# Substitutions in a nanobody against a BrnT family toxin

The target is a bacterial BrnT family toxin.

Target sequence: MLIEYDENKRQRTLDERGLDFAHATQLFDGIHLTAVDDRTDYGEMRYISMGYLQGRLVVCVWTYRPIDAPTHRRIISMRRANDREIKKFTAAIHR

Starting nanobody, numbered sequentially along the chain: EVQLVESGGGLVQAGGSLRLFCAASGFTVSDYYMAWLRQAPGKRREWVAYINRRGNTAYADSVRDRFTISRDNAKNTVSLQMNSLKPEDTAIYFCAALKRRPSDGFIWVESFDHWGQGTQVTVSS

This is the structural model for those sequences.
């Protein structure tokens, strides 16, 4: 799948966190876990994935585009995983 | 007591179809977040399909456009229609239920409180 995003959000996240949405394929091509992001029941489903970007474990919120026949993952947000999330990821990968 | 009982598994040729059923008792399926998860031999458990209380659905990449989760409130069941089956779909399939969203709002495989015993699906090439 290809990656897409809002360019203003990409630039802000890069400036503030040092994480670039354009490199999200590194996360999805490596070992990663994906869950449902169902923080609100407002229609289109979102997903949350944990995986590595340039050696750091990151948390990525994204959705499919187009919904019916997806060709892209649209990156909504990206941040570094906190210590609790790192422990969860390590435990989940070990089973 | 909450119980989930899966059925409909079996052996099928690649390209074939199966429909799995999950009969729930002790709760109303529309009040819960419901999912199908699977575990192949030697692999970690993964979610496959999800339906929230409003009926909105989500699917894993590997099964989207081939699998459909649905809910029958009158029969208190959840089902999984599996089309265009592939050998990599071979696994034990589990029905799972969650009453309350986790505080962060993210529903991981580990989030589900109740599980059925599972039903085996085997897809031959």
């Amino acid at each position: 799948m290809l990656i897409e995003y809002d360019e203003n959000k990409r630039q802000r996240t890069l400036d503030e966190r040092g994480l670039d949405f354009a490199h999200a394929t590194q996360l999805f091509d490596g070992i990663h876990l994906t869950a449902v992001d169902d923080r609100t029941d407002y229609g289109e489903m979102r997903y949350i994935s944990m995986g590595y970007l340039q050696g750091r474990l990151v948390v990525c919120v994204w959705t499919y585009r187009p919904i019916d026949a997806p060709t892209h993952r649209r990156i909504i947000s990206m941040r570094r995983a906190n210590d609790r999330e790192i422990k969860k990821f390590t435990a989940a990968i070990h089973r | 007591e909450v119980q989930l009982v899966e059925s409909g598994g079996g052996l099928v040729q690649a390209g074939g179809s199966l429909r799995l059923f999950c009969a729930a008792s002790g709760f109303t399926v529309s009040d819960y977040y419901m999912a199908w998860l699977r575990q192949a031999p030697g692999k970690r458990r993964e979610w496959v399909a999800y339906i929230n209380r409003r009926g909105n659905t989500a699917y894993a990449d590997s099964v989207r456009d081939r699998f459909t989760i649905s809910r029958d409130n009158a029969k208190n069941t959840v089902s999984l229609q599996m089309n265009s089956l592939k050998p990599e779909d071979t696994a034990i399939y589990f029905c799972a239920a969650l009453k309350r969203r986790p505080s962060d709002g993210f529903i991981w495989v580990e989030s589900f409180d109740h599980w059925g015993q599972g039903t085996q699906v085997t897809v031959s090439s």

Nothing here is measured in the laboratory: the structures are predicted, and each effect is judged by computation.

## Tyr33Arg/Phe106Tyr

The Tyr33Arg/Phe106Tyr mutant is expected to leave affinity essentially unchanged. In CDR1, Arg33 turns a marginal contact with target Asp38 into a salt bridge. In CDR3, Tyr106 lies against target Asp37, Arg39 and Ile48, as phenylalanine does. The new charge pair brings no evident net benefit, and the starting design is retained.

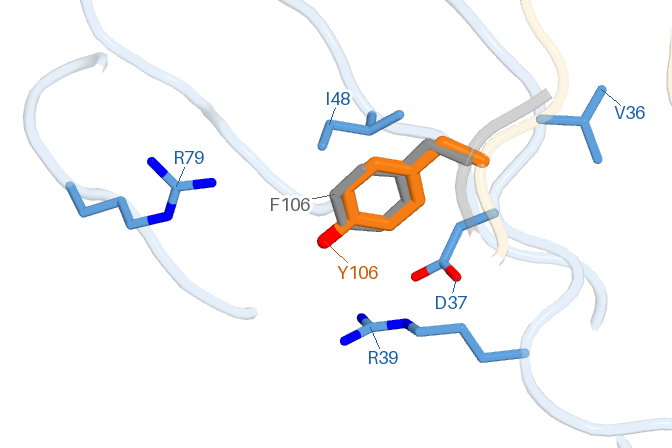
Phe106Tyr, with the old side chain in gray, the new in orange, and target residues including Asp37, Arg39 and Ile48 in blue. Throughout, dashed lines are the polar contacts of just the one model drawn; the description keeps to bonds found in a majority of the models.

## Asn56Arg

Asn56Arg, in CDR2, is expected to enhance affinity. Asparagine only grazes target Asp41, Gly43 and Met45, whereas the longer arginine hydrogen-bonds to the Gly43 backbone. This reach into an acidic loop plausibly outweighs the loss of a backbone hydrogen bond between binder Tyr59 and target Tyr47. Arg56 is carried forward.

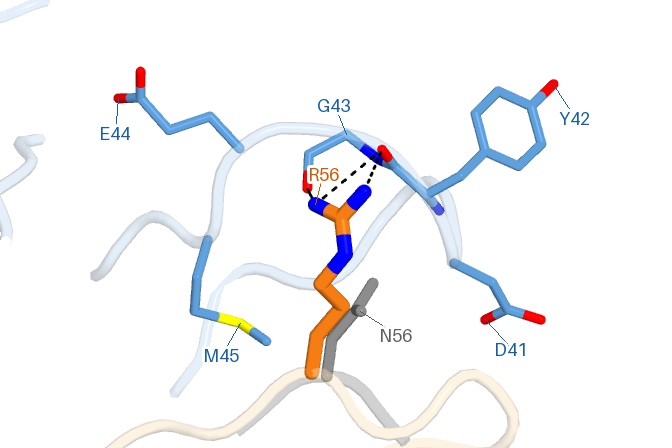
Asn56Arg beside the target loop from Asp41 to Met45.

## Arg101Lys/Trp108Leu

Arg101Lys/Trp108Leu is expected to be a much weaker binder than the best design so far. In CDR3, the hydrogen bond from position 101 moves from the backbone of target Arg39 to that of Asp38. Trp108 covers target Leu33, Thr34, Ala35, Ile48 and Met50, but leucine meets only Lys88. Uncovering that largely nonpolar strand surface is a likely cost.

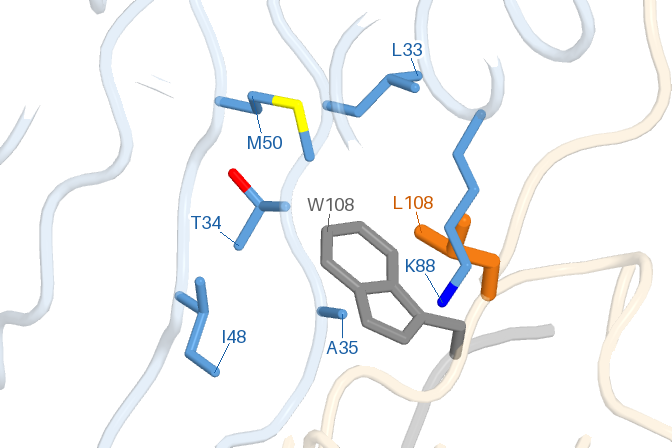
Trp108Leu with target Leu33, Thr34, Ala35, Ile48, Met50 and Lys88.

## Arg56Leu/Gly105Asn

A large reduction in affinity is expected from Arg56Leu/Gly105Asn. Leu56 rests on target Met45 but cannot hydrogen-bond to Gly43. Asn105 contacts target Arg39, while the backbone bonds from binder positions 105 and 107 to target Asp38 and Val36 disappear. Glycine may permit a loop shape that asparagine disfavors, though either substitution could be responsible.

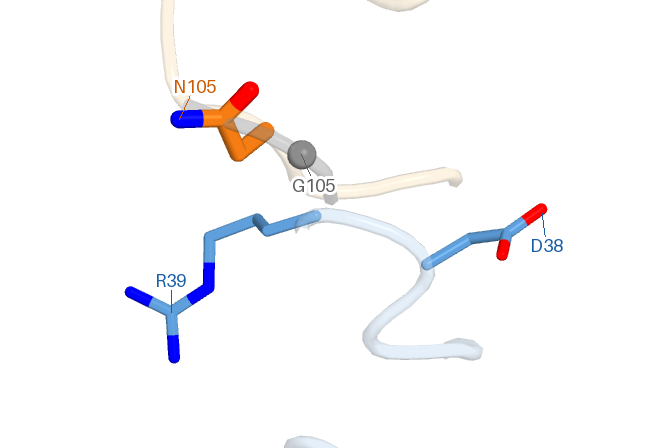
Gly105Asn near target Asp38 and Arg39.

## Arg101Thr/Gly105Ile

Arg101Thr/Gly105Ile is expected to reduce affinity. Thr101 touches target Arg39 without arginine's bond to its backbone. Ile105 exchanges the backbone bond to target Asp38 for packing against Ile48, Met50, Val59 and Glu85. The added hydrophobic contact apparently fails to repay these losses and the separation of binder Trp47 from target Tyr47.

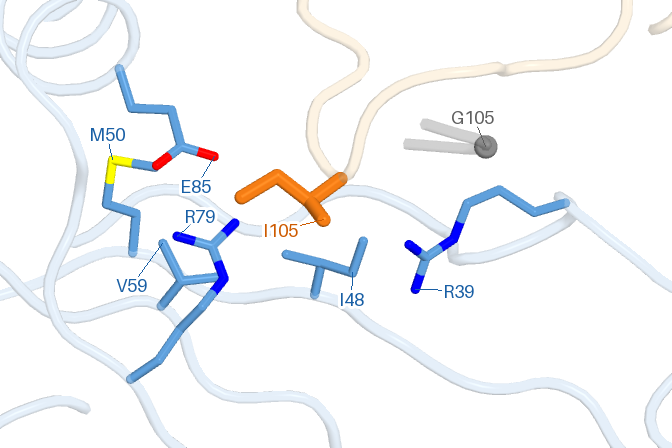
Gly105Ile among target Ile48, Met50, Val59 and Glu85, with the old binder laid onto the new pose.

## Arg53Glu/Ile107Leu

With Arg53Glu/Ile107Leu, the nanobody is expected to bind far more weakly. Neither residue at CDR2 position 53 holds a steady target contact. Leu107 loses isoleucine's backbone bond to target Val36, perhaps because it lacks the β-branching that favors an extended backbone in this pose. An indirect effect of the charge reversal is also possible.

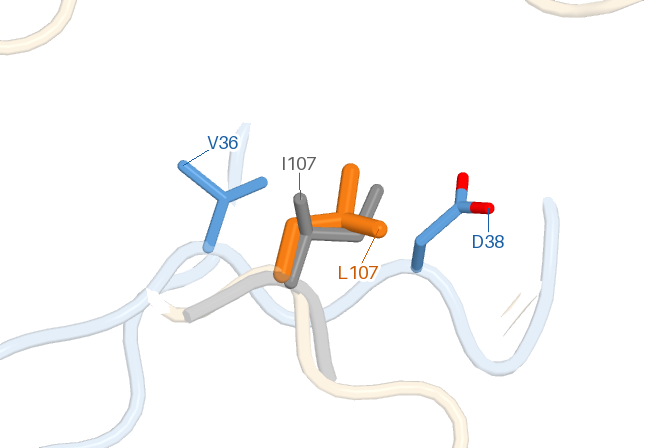
Ile107Leu beside target Val36 and Asp38.

## Asn52Tyr/Gly105Val

Asn52Tyr/Gly105Val is expected to reduce affinity sharply. Both original residues hydrogen-bond to target Asp38. The bulkier Tyr52 bonds instead to the backbone of target Val36, and Val105 leans on target Ile48. The pose shifts and binder Tyr50 also releases Asp38, suggesting that the added bulk disrupts the polar network around this aspartate.

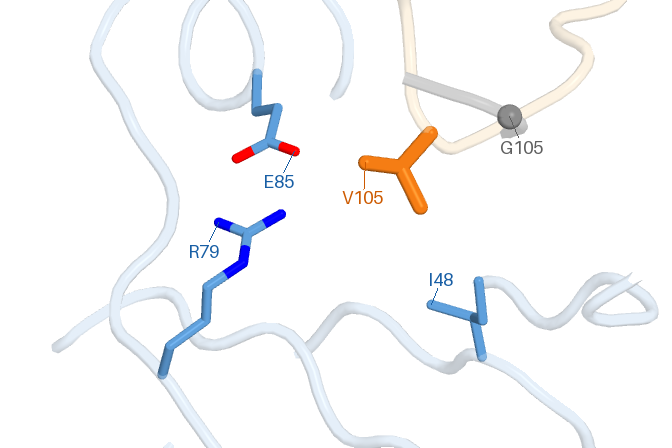
Gly105Val with target Ile48, Arg79 and Glu85, the old binder superimposed on the new pose.

## Trp108Met

Trp108Met alone is expected to give a much weaker binder. Tryptophan's broad contact with the target strands shrinks to a glancing touch on Ala35, and binder Gly105 loses its backbone bond to target Asp38. In this pose, the large indole ring appears both to cover the strands and to steady CDR3.

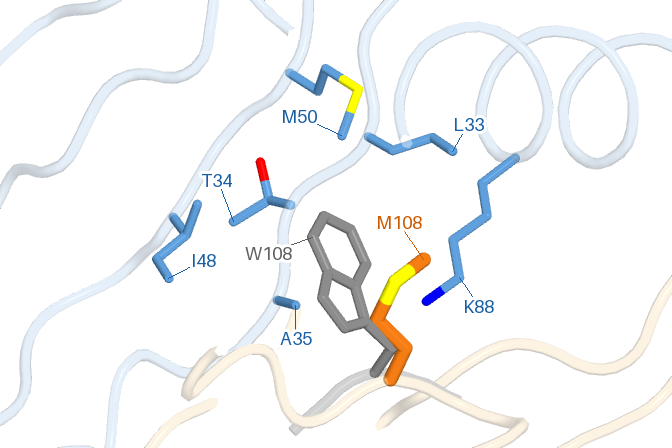
Trp108Met with target Leu33, Thr34, Ala35, Ile48 and Met50.

## Asn52Asp/Asp104Phe

Far lower affinity is expected for Asn52Asp/Asp104Phe. Beforehand, Asn52 hydrogen-bonds to target Asp38 and Asp104 brushes target Arg39. The mutant cannot be placed reliably, so its contacts are unknown. Repulsion between binder Asp52 and target Asp38 is one plausible cause.

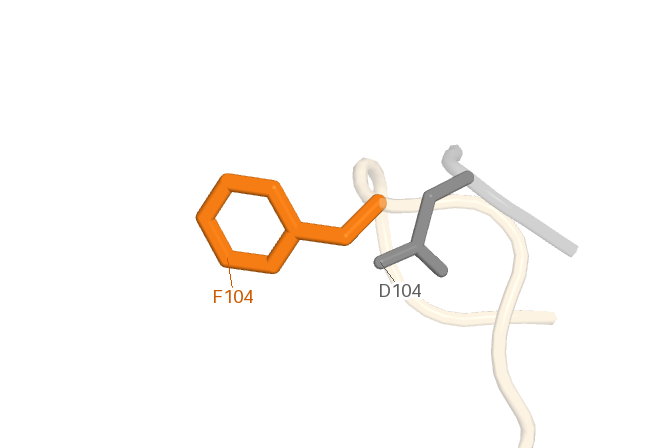
Asp104Phe laid onto the earlier design's pose, with no target residue close enough to draw.

## Arg54Met/Arg101Glu

Arg54Met/Arg101Glu is expected to reduce affinity greatly. Met54 retains little of arginine's contact with target Asp41, while Glu101 preserves the bond to the backbone of target Arg39. These modest changes explain little, but both substitutions make the binder less positive near an acidic loop, which may matter more.

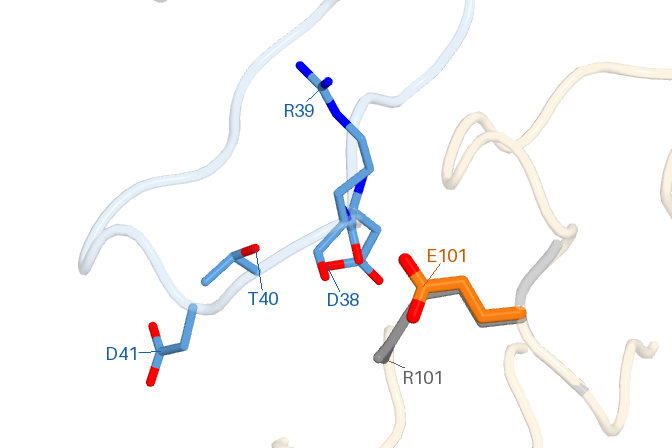
Arg101Glu beside target Asp38, Arg39, Thr40 and Asp41.

## Arg53Lys/Phe106Tyr

The Arg53Lys/Phe106Tyr mutant is expected to be a weaker binder. Position 53 still has no stable partner, and Tyr106 keeps phenylalanine's packing while adding a hydrogen bond to target Arg39. The contacts do not account for the decline.

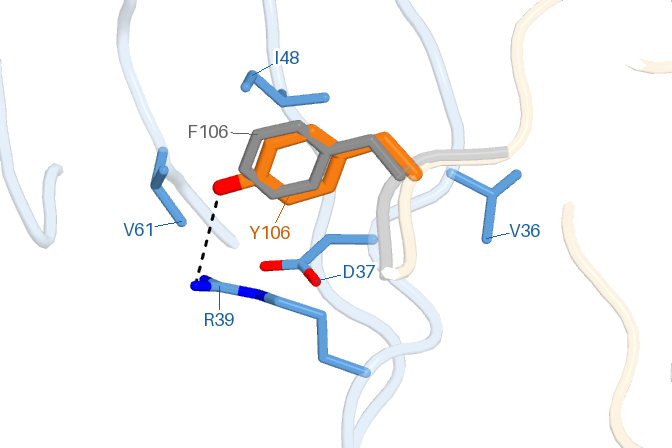
Phe106Tyr among target Val36, Asp37, Arg39, Ile48 and Val61.

## Ala58Ile/Asp104Lys

Ala58Ile/Asp104Lys is expected to bind much less strongly, and no dependable pose emerges. In CDR2, the small Ala58 nestles against target Val36, Met45 and Tyr47, where isoleucine may not fit. Lys104 could also repel target Arg39, which the aspartate lightly touches.

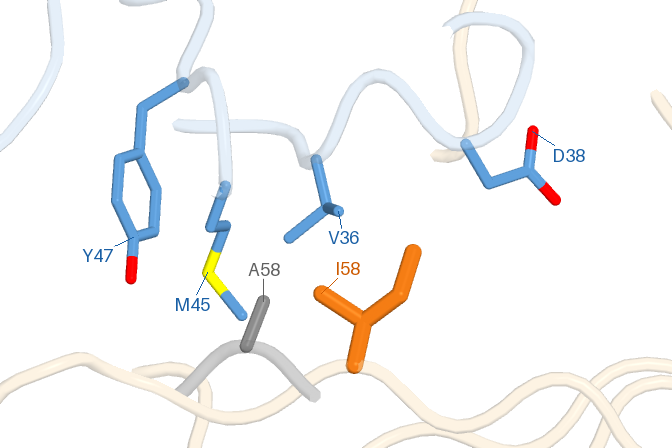
Ala58Ile with target Val36, Asp38, Met45 and Tyr47.

## Tyr59Leu/Ile107Val

Reduced affinity is expected from Tyr59Leu/Ile107Val. Leu59, like tyrosine, only skims target Tyr47, and the β-branched Val107 keeps the backbone bond to target Val36. Binder Ala58 loses contact with that valine, so the smaller side chains may loosen the fit, though the evidence is thin.

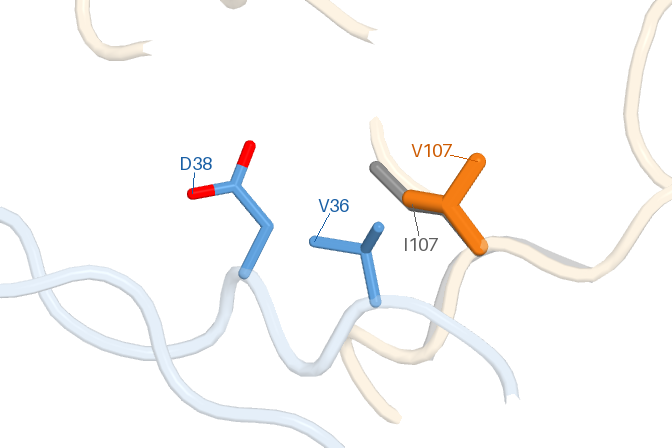
Ile107Val near target Val36 and Asp38.

## Arg54Lys/Tyr59Trp

Arg54Lys/Tyr59Trp is expected to be a stronger binder. Lys54 forms a salt bridge with target Asp41, which arginine merely rests against. Trp59 reaches target Tyr64 with its larger ring and restores the backbone hydrogen bond to target Tyr47. Charge pairing and aromatic packing may both contribute, and both substitutions join Arg56 in the best design so far.

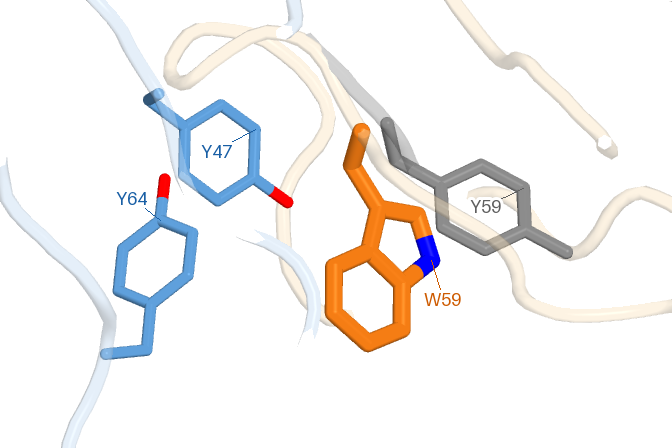
Tyr59Trp with target Tyr47 and Tyr64.

## Ser103Pro/Ile107Asp

Ser103Pro/Ile107Asp is expected to enhance affinity. The pose shifts, and Asp107 gives up isoleucine's packing and backbone bond with target Val36 for a salt bridge to Lys88, on a target helix. Pro103 lightly touches target Val36, whereas serine has no steady partner. Binder Gly105 loses its bond to target Asp38, but binder Arg101 gains a salt bridge there. New charge pairs and a stiffer loop may favor this arrangement, and both substitutions are kept.

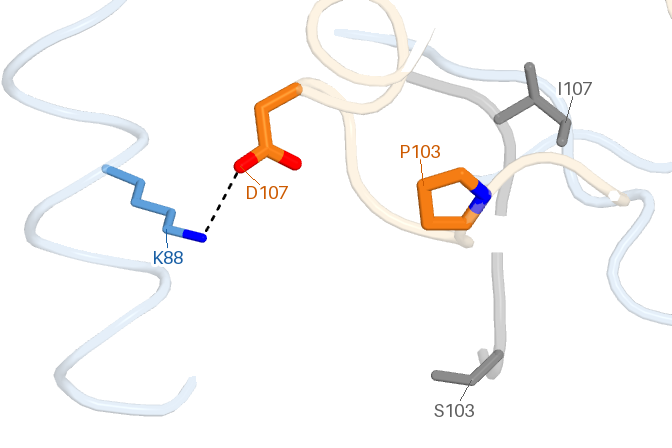
Ser103Pro/Ile107Asp with target Lys88, the old binder laid onto the new pose.

## Thr57Ile/Trp108Met

Little change in affinity is expected from Thr57Ile/Trp108Met. Position 57 stays at the fringe of target Met45 and Tyr47. Trp108 now contacts only target Ala35 and Val36, and methionine retains Val36. The ring's smaller role in the shifted pose probably explains why its removal is now tolerated. Neither substitution is adopted from this mutant.

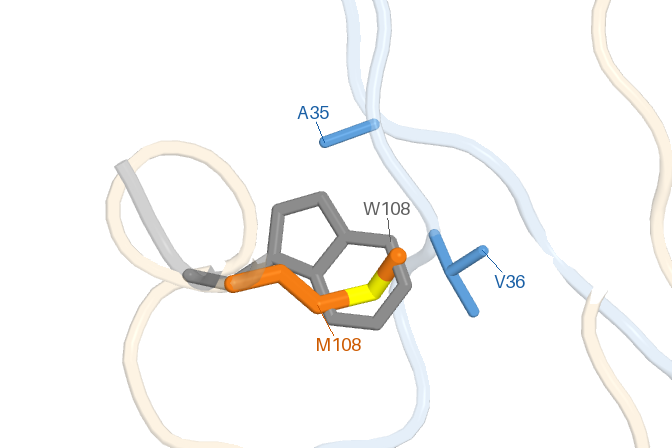
Trp108Met beside target Ala35 and Val36.

## Arg100Glu/Trp108Met

Arg100Glu/Trp108Met is expected to give a stronger binder and becomes the best design so far. Met108 matches tryptophan's contacts with target Ala35 and Val36, while position 100 has no steady contact before or after. Binder Pro102 and Pro103 settle against target Arg39 and Val36, although binder Arg101 loses its bonds to target Asp38. Glu100 may act indirectly through loop shape or charge, but its share is not isolated.

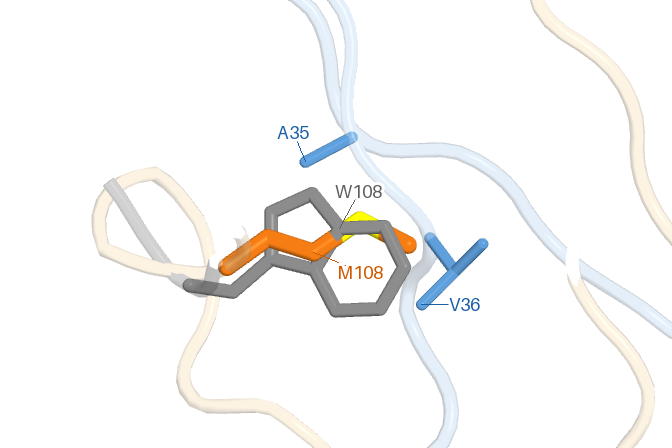
Trp108Met with target Ala35 and Val36.

## Asn52Gln/Pro102Gln

Asn52Gln/Pro102Gln is expected to reduce affinity substantially. Gln52 preserves the hydrogen bond to target Asp38, but Gln102 abandons proline's packing against target Asp38 and Arg39. Binder Asp104 also loses its salt bridge to that arginine, suggesting that proline helps hold CDR3 in place. The mutant is set aside.

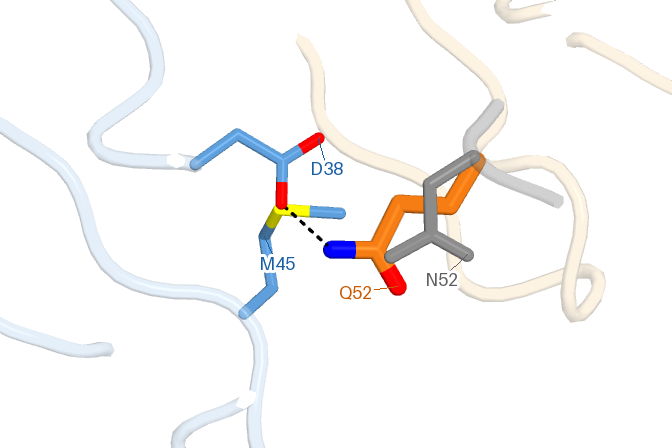
Asn52Gln near target Asp38 and Met45.

## The final design and what the predictions favor

The best design overall carries Arg54Lys/Asn56Arg/Tyr59Trp/Arg100Glu/Ser103Pro/Ile107Asp/Trp108Met. Its interface is confidently modelled, and it is expected to be a much stronger binder than the starting nanobody.

Final sequence: EVQLVESGGGLVQAGGSLRLFCAASGFTVSDYYMAWLRQAPGKRREWVAYINRKGRTAWADSVRDRFTISRDNAKNTVSLQMNSLKPEDTAIYFCAALKERPPDGFDMVESFDHWGQGTQVTVSS

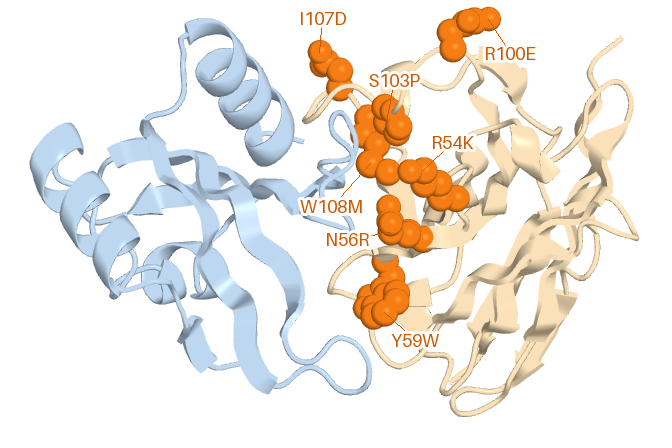
The final complex, with the target in pale blue, the binder in pale orange and the substituted side chains as orange spheres.

The predictions favor a binder that covers the target's strands and complements the charges on either side. Framework Trp47, a small Ala58 and a large aromatic Trp59 engage the surface around target Val36, Tyr47 and Tyr64. Neutral hydrogen-bond donors at binder positions 50 and 52 hold target Asp38, and positive side chains at 54 and 56 pair with target Asp41. Acidic binder residues meet basic target residues: Asp61 with Arg73, Asp104 with Arg39, Asp107 with Arg84 and Lys88, and Glu110 with Lys88. In CDR3, Pro102 and Pro103 lie against the target, while Phe106 covers the nonpolar patch around target Leu33, Ile48 and Met50.

Mostly on the evidence of paired substitutions, the predictions disfavor replacing binder Asn52, Pro102 or Gly105, enlarging Ala58, and removing positive charge near the acidic loop. The needs of CDR3 depend on its pose. While it pairs with the target backbone, glycine at 105, a β-branched residue at 107 and tryptophan at 108 are favored. Once Asp107 reaches the helix, methionine suffices at 108.